A minibinder against a bacterial rhodanese domain-containing protein

The target was a rhodanese domain-containing protein from bacteria.

Target sequence: MSFEIINARMVKAYMQDKNAVLIDLRPQNEYLQEHVEGAVHMEMNTFEREIVRYDKTAVLIFYCDRGANSMIAARRADEMGYAAKSVIGGYGAFG

Starting binder: DDEDEEEEEILKFFNKLLEEYLKKSGFSEETIEKFMKILREQFKKFIKKNGIDEDEAEDLVEEIFEDIYAFLKALL

Here is the predicted structure of the unmutated complex.
Amino acid sequence: MSFEIINARMVKAYMQDKNAVLIDLRPQNEYLQEHVEGAVHMEMNTFEREIVRYDKTAVLIFYCDRGANSMIAARRADEMGYAAKSVIGGYGAFG
Amino acid sequence: DDEDEEEEEILKFFNKLLEEYLKKSGFSEETIEKFMKILREQFKKFIKKNGIDEDEAEDLVEEIFEDIYAFLKALL
């Protein structure tokens, strides 16, 4: 099992699934200024504790500023047993 | 079949270019081989789903290399 890298264009389709959770890993001030519709905010240093509230059937979709943190987070979430995806190109790829 | 063959050629091109960037960054051949195995399936699936050509693959590597580098360094 491994995490998946996806295009921002695919996120809308994945969010049709009730089990999908879109997670913004950018700094909180950037998230509050603007973010992808439906995204919840988490910090890189706390997301492992926050995602445990979701059932293991959840599909966790991470994005960050460019893509490095979301790949790290997706790999870690996959190791914890979640279906995890990372959005290539970060927040800018949605625009 | 032609689409699958083309996708494999694009994947080989992408992987070779990424490997060249990693070599220039000072990683050993053994370490690069391990890293490429970690990401191979992710980029294979990505290329298959998104249908990119060689020019797009080159642009993609150039755009994301720093992020790939940071990701791989975190694994060490």

All structures and binding outcomes here were computed, with no affinity measurements behind them.

1. The L60I variant was predicted to reduce binding relative to the starting design, which remained the running best. L60, in the binder's third helix, had only grazed the target's I88, and with isoleucine there the complex could not be modelled reliably. Branching near the backbone may have disturbed the helix, but so faint a contact did not explain the loss.

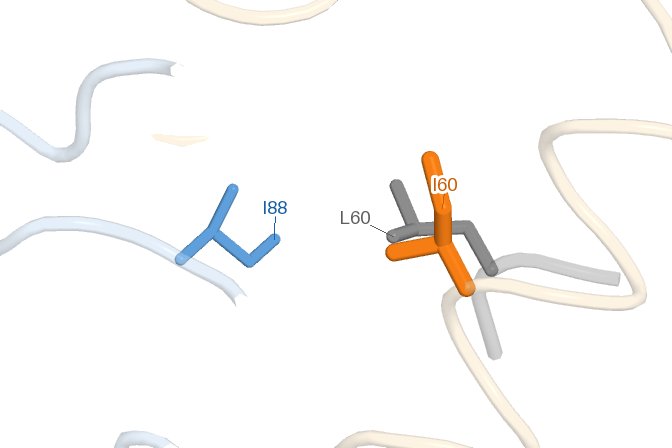
L60I beside the target's I88, with the old side chain gray, the new one orange and target residues blue. Dashes in these pictures mark polar contacts in a single prediction; the text goes by what most predictions agree on, which may be fewer bonds.

2. Were the binder to take on I64L, the expected result would be a loss of binding. I64, a turn further along the third helix, had rested against I88 in a target loop, whereas the leucine variant found no dependable placement. Since the two side chains are equal in size and similarly hydrophobic, shape probably mattered here.

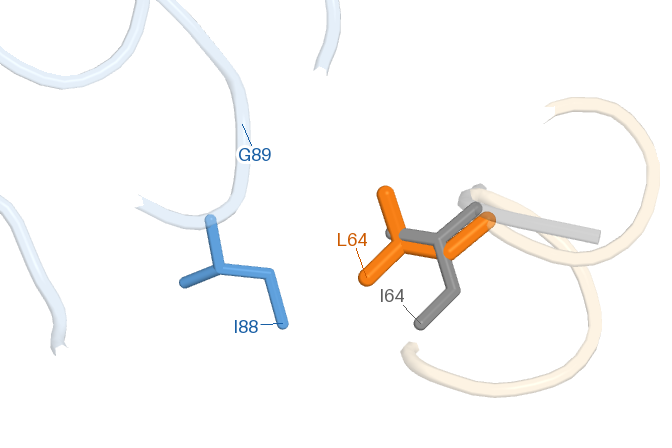
I64L with the target's I88 and G89.

3. With E66W in place, predicted binding fell. The binder's E66, also in the third helix, had formed a salt bridge with the target's R66. Tryptophan can stack on an arginine but cannot balance its charge, which may be why this variant's position on the target was left uncertain.

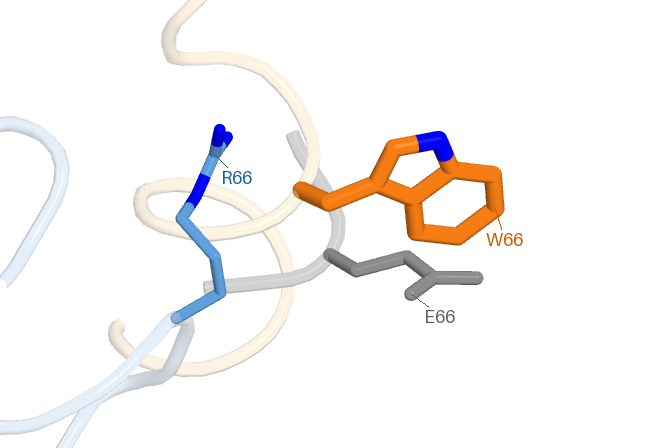
E66W next to the target's R66.

4. The E63W edit seemed to hurt binding in the prediction, and no trustworthy complex emerged. The binder's E63 had hydrogen-bonded to the target's R66 through its backbone, a bond that tryptophan could in principle also make. The likelier causes were the ring's bulk or the removal of a negative charge near the arginine.

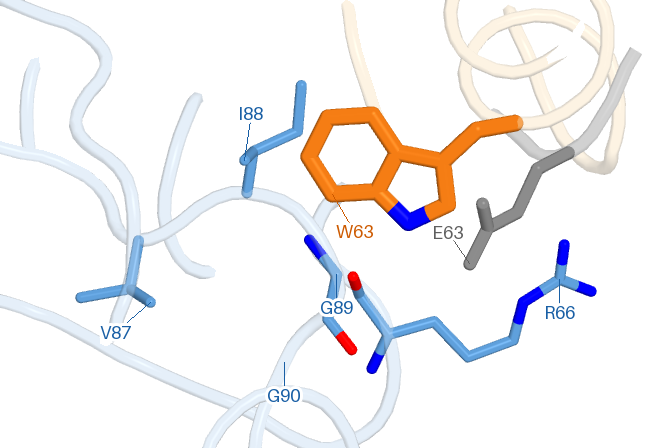
E63W, overlaid on the earlier pose, with the target's R66 and V87 through G90.

5. What F46Y did to predicted binding was improve it, and this variant became the running best. F46, in the binder's second helix, had lain against the target's I5, I6, N7 and I88. Tyrosine kept all of that packing and added a hydrogen bond to N7. The hydroxyl plausibly suited a site where a polar side chain bordered a hydrophobic patch.

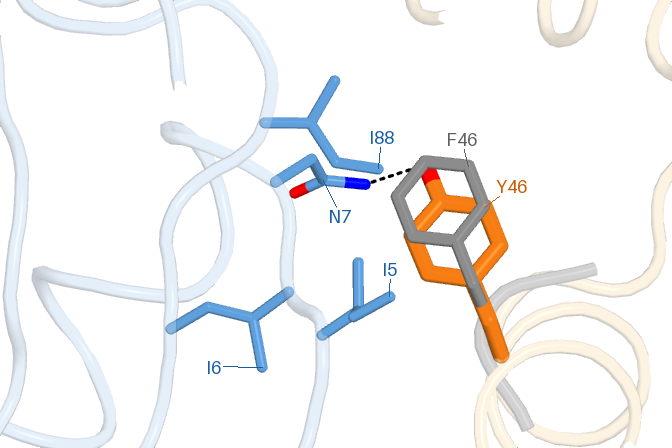
F46Y among the target's I5, I6, N7 and I88.

6. Adding L39A to the running best brought a large loss of predicted binding, with no well-defined complex. L39, in the second helix, had merely brushed the target's F3, too little contact to account for the effect. The leucine may instead have supported the binder's own helical packing, where alanine would leave a gap.

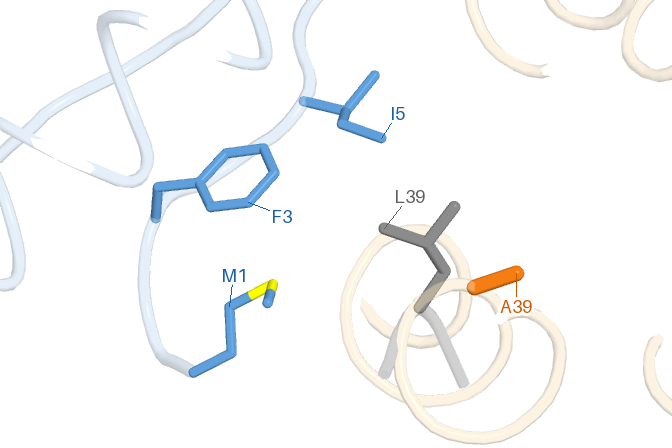
L39A, overlaid on the earlier pose, near the target's M1, F3 and I5.

7. With F71E in place, modelled binding fell sharply. The binder's F71, in the third helix, had nestled among the target's F3, M71, I72 and R75, and the glutamate variant could not be placed with confidence. Although the arginine offered a possible charge partner, the site was mostly hydrophobic and probably penalized both the missing ring and the introduced carboxylate.

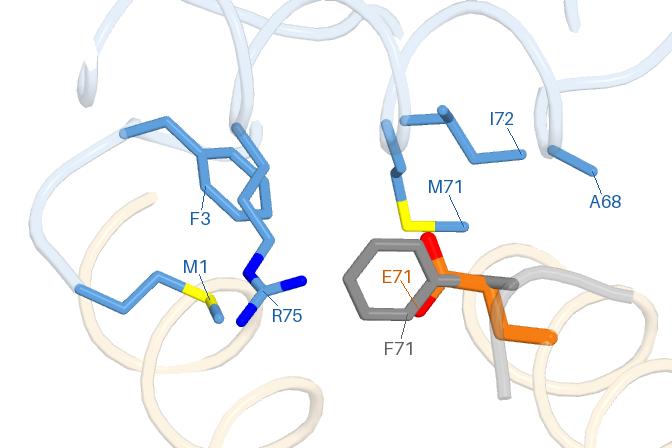
F71E, overlaid on the earlier pose, with the target's F3, A68, M71, I72 and R75.

8. The K49W edit seemed not to matter for predicted binding and was not kept. K49, in the second helix, had made a salt bridge to the target's E4 and a hydrogen bond to its Y14. Tryptophan leaned on the target's M10 and A13 instead. Elsewhere, the binder's Q42 gained hydrogen bonds to the target's S2 and I5, and its N50 gained one to R9, while Y46 lost its bond to N7 and D67 its contact with the target's G67. The gains and losses apparently cancelled.

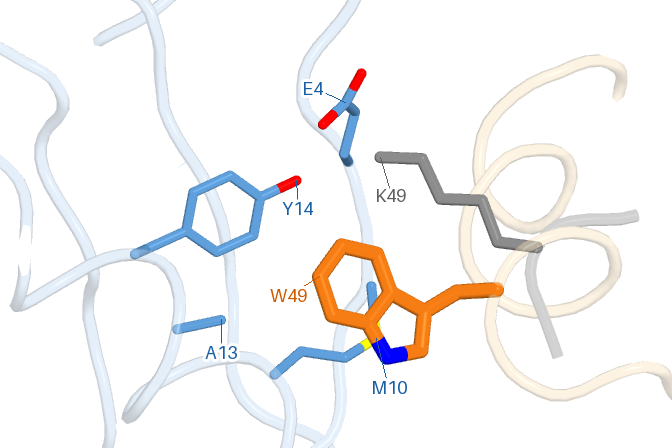
K49W with the target's E4, M10, A13 and Y14.

9. What the K49Y variant did to computed binding was essentially nothing, so the running best again stood. Tyrosine exchanged the lysine's links to the target's E4 and Y14 for packing against M10. Once more the binder's Y46 lost its hydrogen bond to N7, and its D67 came away from the target's G67. Both aromatic variants suggested that the lysine's polar contacts were replaceable.

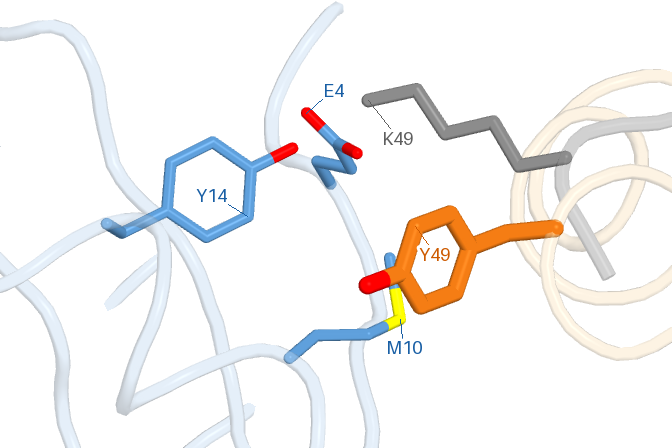
K49Y with the target's E4, M10 and Y14.

10. Were the binder to take on D67F, the predicted result would be a severe loss of binding. The binder's D67, in the third helix, had sat against the target's loop residues R66 and G67 and formed a salt bridge with the arginine. Phenylalanine yielded no credible arrangement of the two proteins. A bulky, nonpolar ring was probably a poor match for this polar stretch of loop.

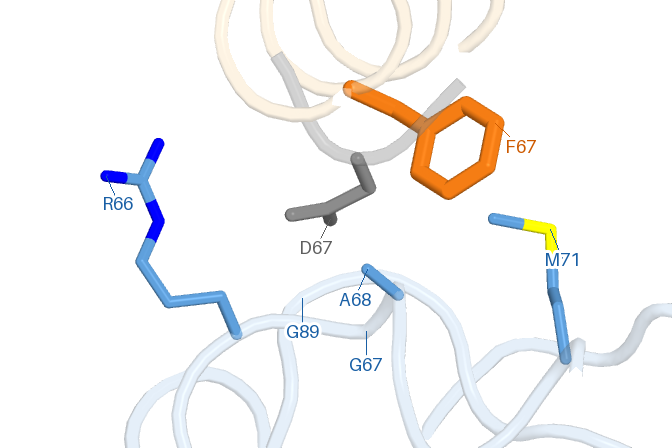
D67F, overlaid on the earlier pose, near the target's R66, G67, A68, M71 and G89.

11. With D67S in place, predicted binding fell, though less steeply than with phenylalanine. Serine still touched the target's G67 and hydrogen-bonded to the backbone of R66, but the salt bridge was gone. A small polar residue could thus be accommodated, yet seemed not to make up for the missing carboxylate.

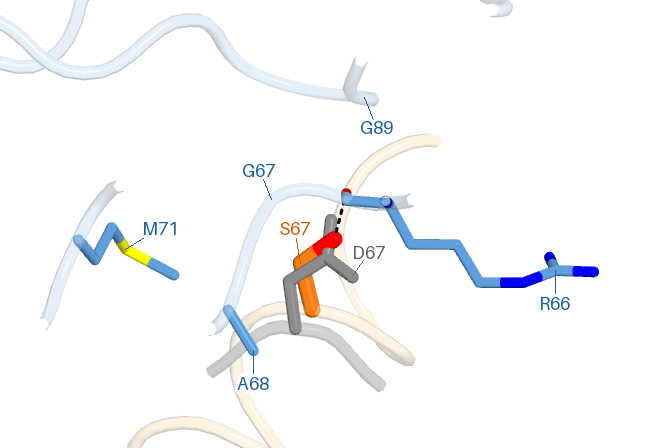
D67S near the target's R66, G67, A68, M71 and G89.

12. The I68M edit appeared to hurt modelled binding badly. The binder's I68, in the third helix, had packed against M71 in a target helix, and methionine left the binding mode unresolved. Because the replacement was still hydrophobic, the site may have needed isoleucine's compact, branched shape rather than a longer, flexible chain.

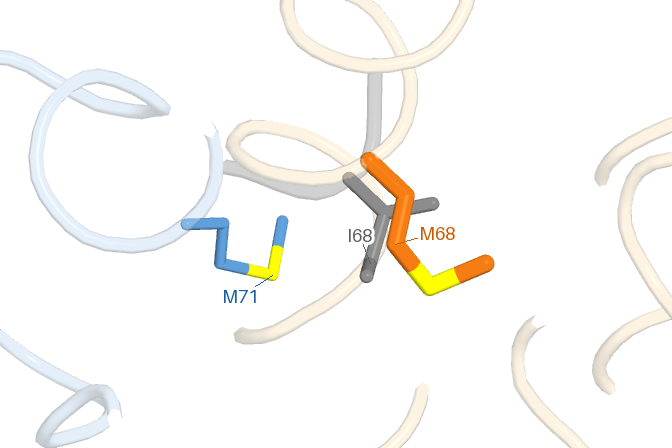
I68M beside the target's M71.

13. What I68K did to predicted binding was reduce it greatly. The isoleucine's contact with the target's M71 again gave way to a complex too uncertain to interpret. Lysine shares methionine's length and flexibility and adds a charge that is costly to bury, so both results were consistent with a snug nonpolar site.

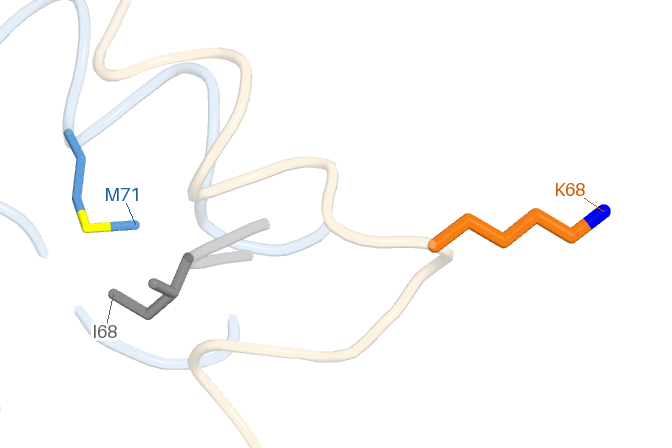
I68K, overlaid on the earlier pose, beside the target's M71.

14. Introducing D67E gave an improvement in predicted binding, and the edit joined F46Y in the running best. Glutamate gave up the aspartate's salt bridge and packing at the target's R66 and G67, and hydrogen-bonded to the backbone of G89 instead. The binder's A70 also came against the target's A68, while its L75 lost contact with the target's R75. The salt bridge itself was therefore dispensable. Taken with the serine and phenylalanine variants, this suggested that the site preferred a carboxylate, with the longer one able to reach a better partner.

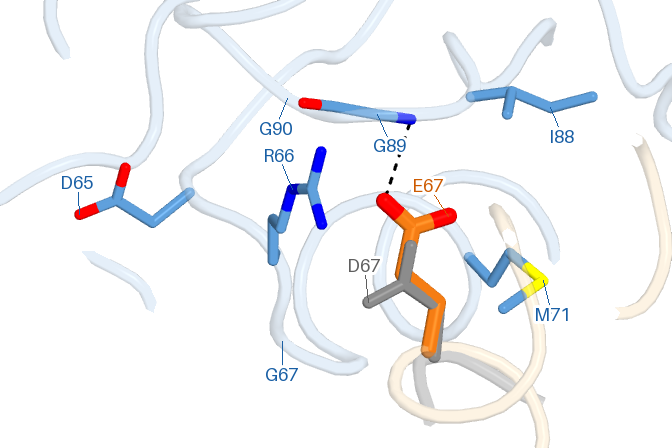
D67E with the target's D65, R66, G67, M71 and I88 through G90.

15. With L17K in place, predicted binding stayed level, and the edit was set aside. Position 17, in the binder's first helix, made no lasting contact with the target as either leucine or lysine, which probably explained its tolerance of so different a side chain.

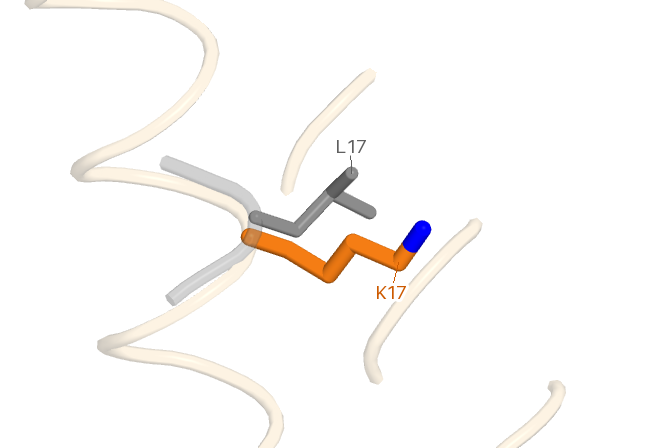
L17K, with no target residue close enough to be drawn.

16. The K45R edit seemed to make little difference to computed binding and was not carried forward. K45, in the second helix, had both touched the target's E4 and formed a salt bridge with it. Arginine kept only the packing, while the binder's E67 gained a contact with the target's G67. That salt bridge was perhaps worth little, as is common for ion pairs exposed to water.

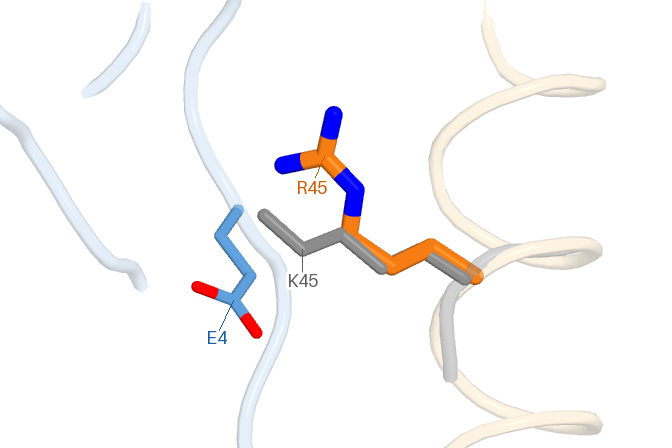
K45R beside the target's E4.

17. The L60I edit, now made alongside F46Y and D67E, reduced predicted binding sharply. As before, the leucine had only skimmed the target's I88, and the isoleucine variant had no reliable placement. A loss in both backgrounds strengthened the inference that leucine's shape mattered, possibly within the binder's own fold.

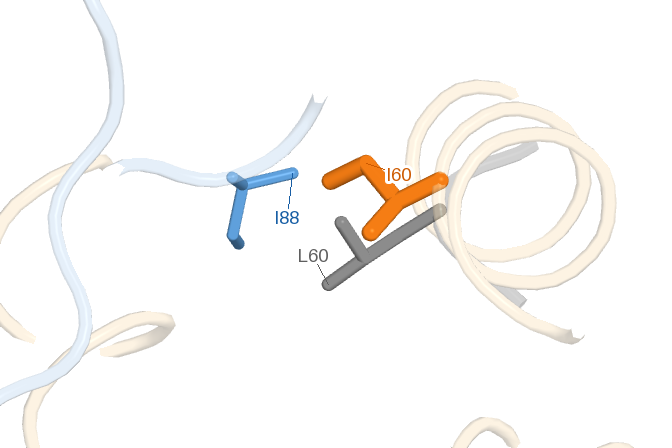
L60I in the later design, beside the target's I88.

18. Were the binder to take on K49N, the predicted result would be a large improvement in binding, and this variant became the running best. K49 had bonded to the target's E4 and Y14, but had also lain near the like-charged K85. Asparagine made no persistent target contact, and the binder shifted. Its Q42 let go of the target's F3 and I5, while in its first helix D4 gained packing and a salt bridge with the target's R9, and E7 a hydrogen bond to N7. Relief of repulsion may have helped, although tryptophan and tyrosine had also removed the charge, in an earlier background, without benefit. A small residue that did not hold on to the target may have freed the binder to settle differently.

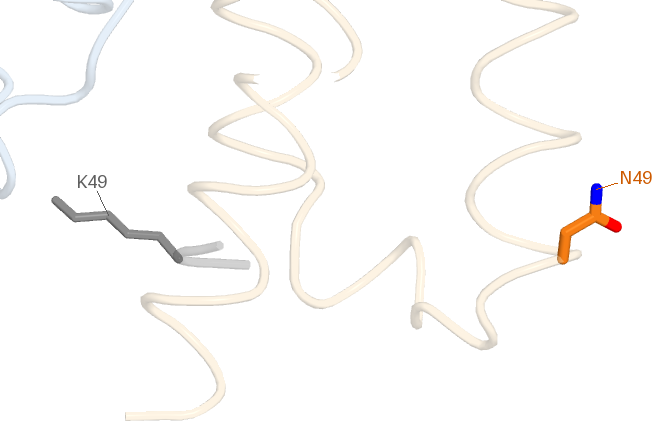
K49N, with the old binder laid onto the new pose and no target residue close enough to be drawn.

The best design overall carried F46Y, D67E and K49N. It was predicted to bind far better than the starting design, through a confidently modelled interface.

Final binder: DDEDEEEEEILKFFNKLLEEYLKKSGFSEETIEKFMKILREQFKKYIKNNGIDEDEAEDLVEEIFEEIYAFLKALL

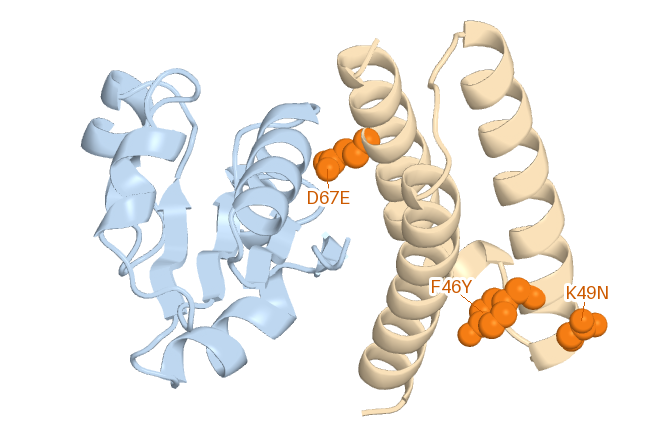
The whole final complex, with the target pale blue, the binder pale orange and the side chains that differ from the start as orange spheres.

The predictions favored a binder that covered the target's hydrophobic patches with closely fitted side chains. In the final model, the binder's F71 lay among the target's F3, M71, I72 and R75, with A74 against I72 and L75 against R75. The binder's I64 rested on the target's I88, its I68 now on I5, and its L11 on I6 and N7. An aromatic ring at 71 and isoleucines at 64 and 68 were preferred to the replacements tried.

Around that packing, the favored side chains were acidic or polar. The binder's D4 and E7 paired with the target's R9, E7 also bonded to N7, and N15 bonded to the backbone of I5. The binder's E63 lay along the target's R66, I88 and G89, and its E67 reached the backbone of G89. These first-helix contacts were never tested by direct edits. Position 49 did best with a small, neutral residue, and Y46, helpful in the earlier pose, was no longer among the final contacts.

The predictions argued against bulky aromatics at binder positions 63, 66 and 67, charges at 68 and 71, and long, flexible chains at 68. They also favored keeping the leucines at 39 and 60, which mattered despite scarcely meeting the target.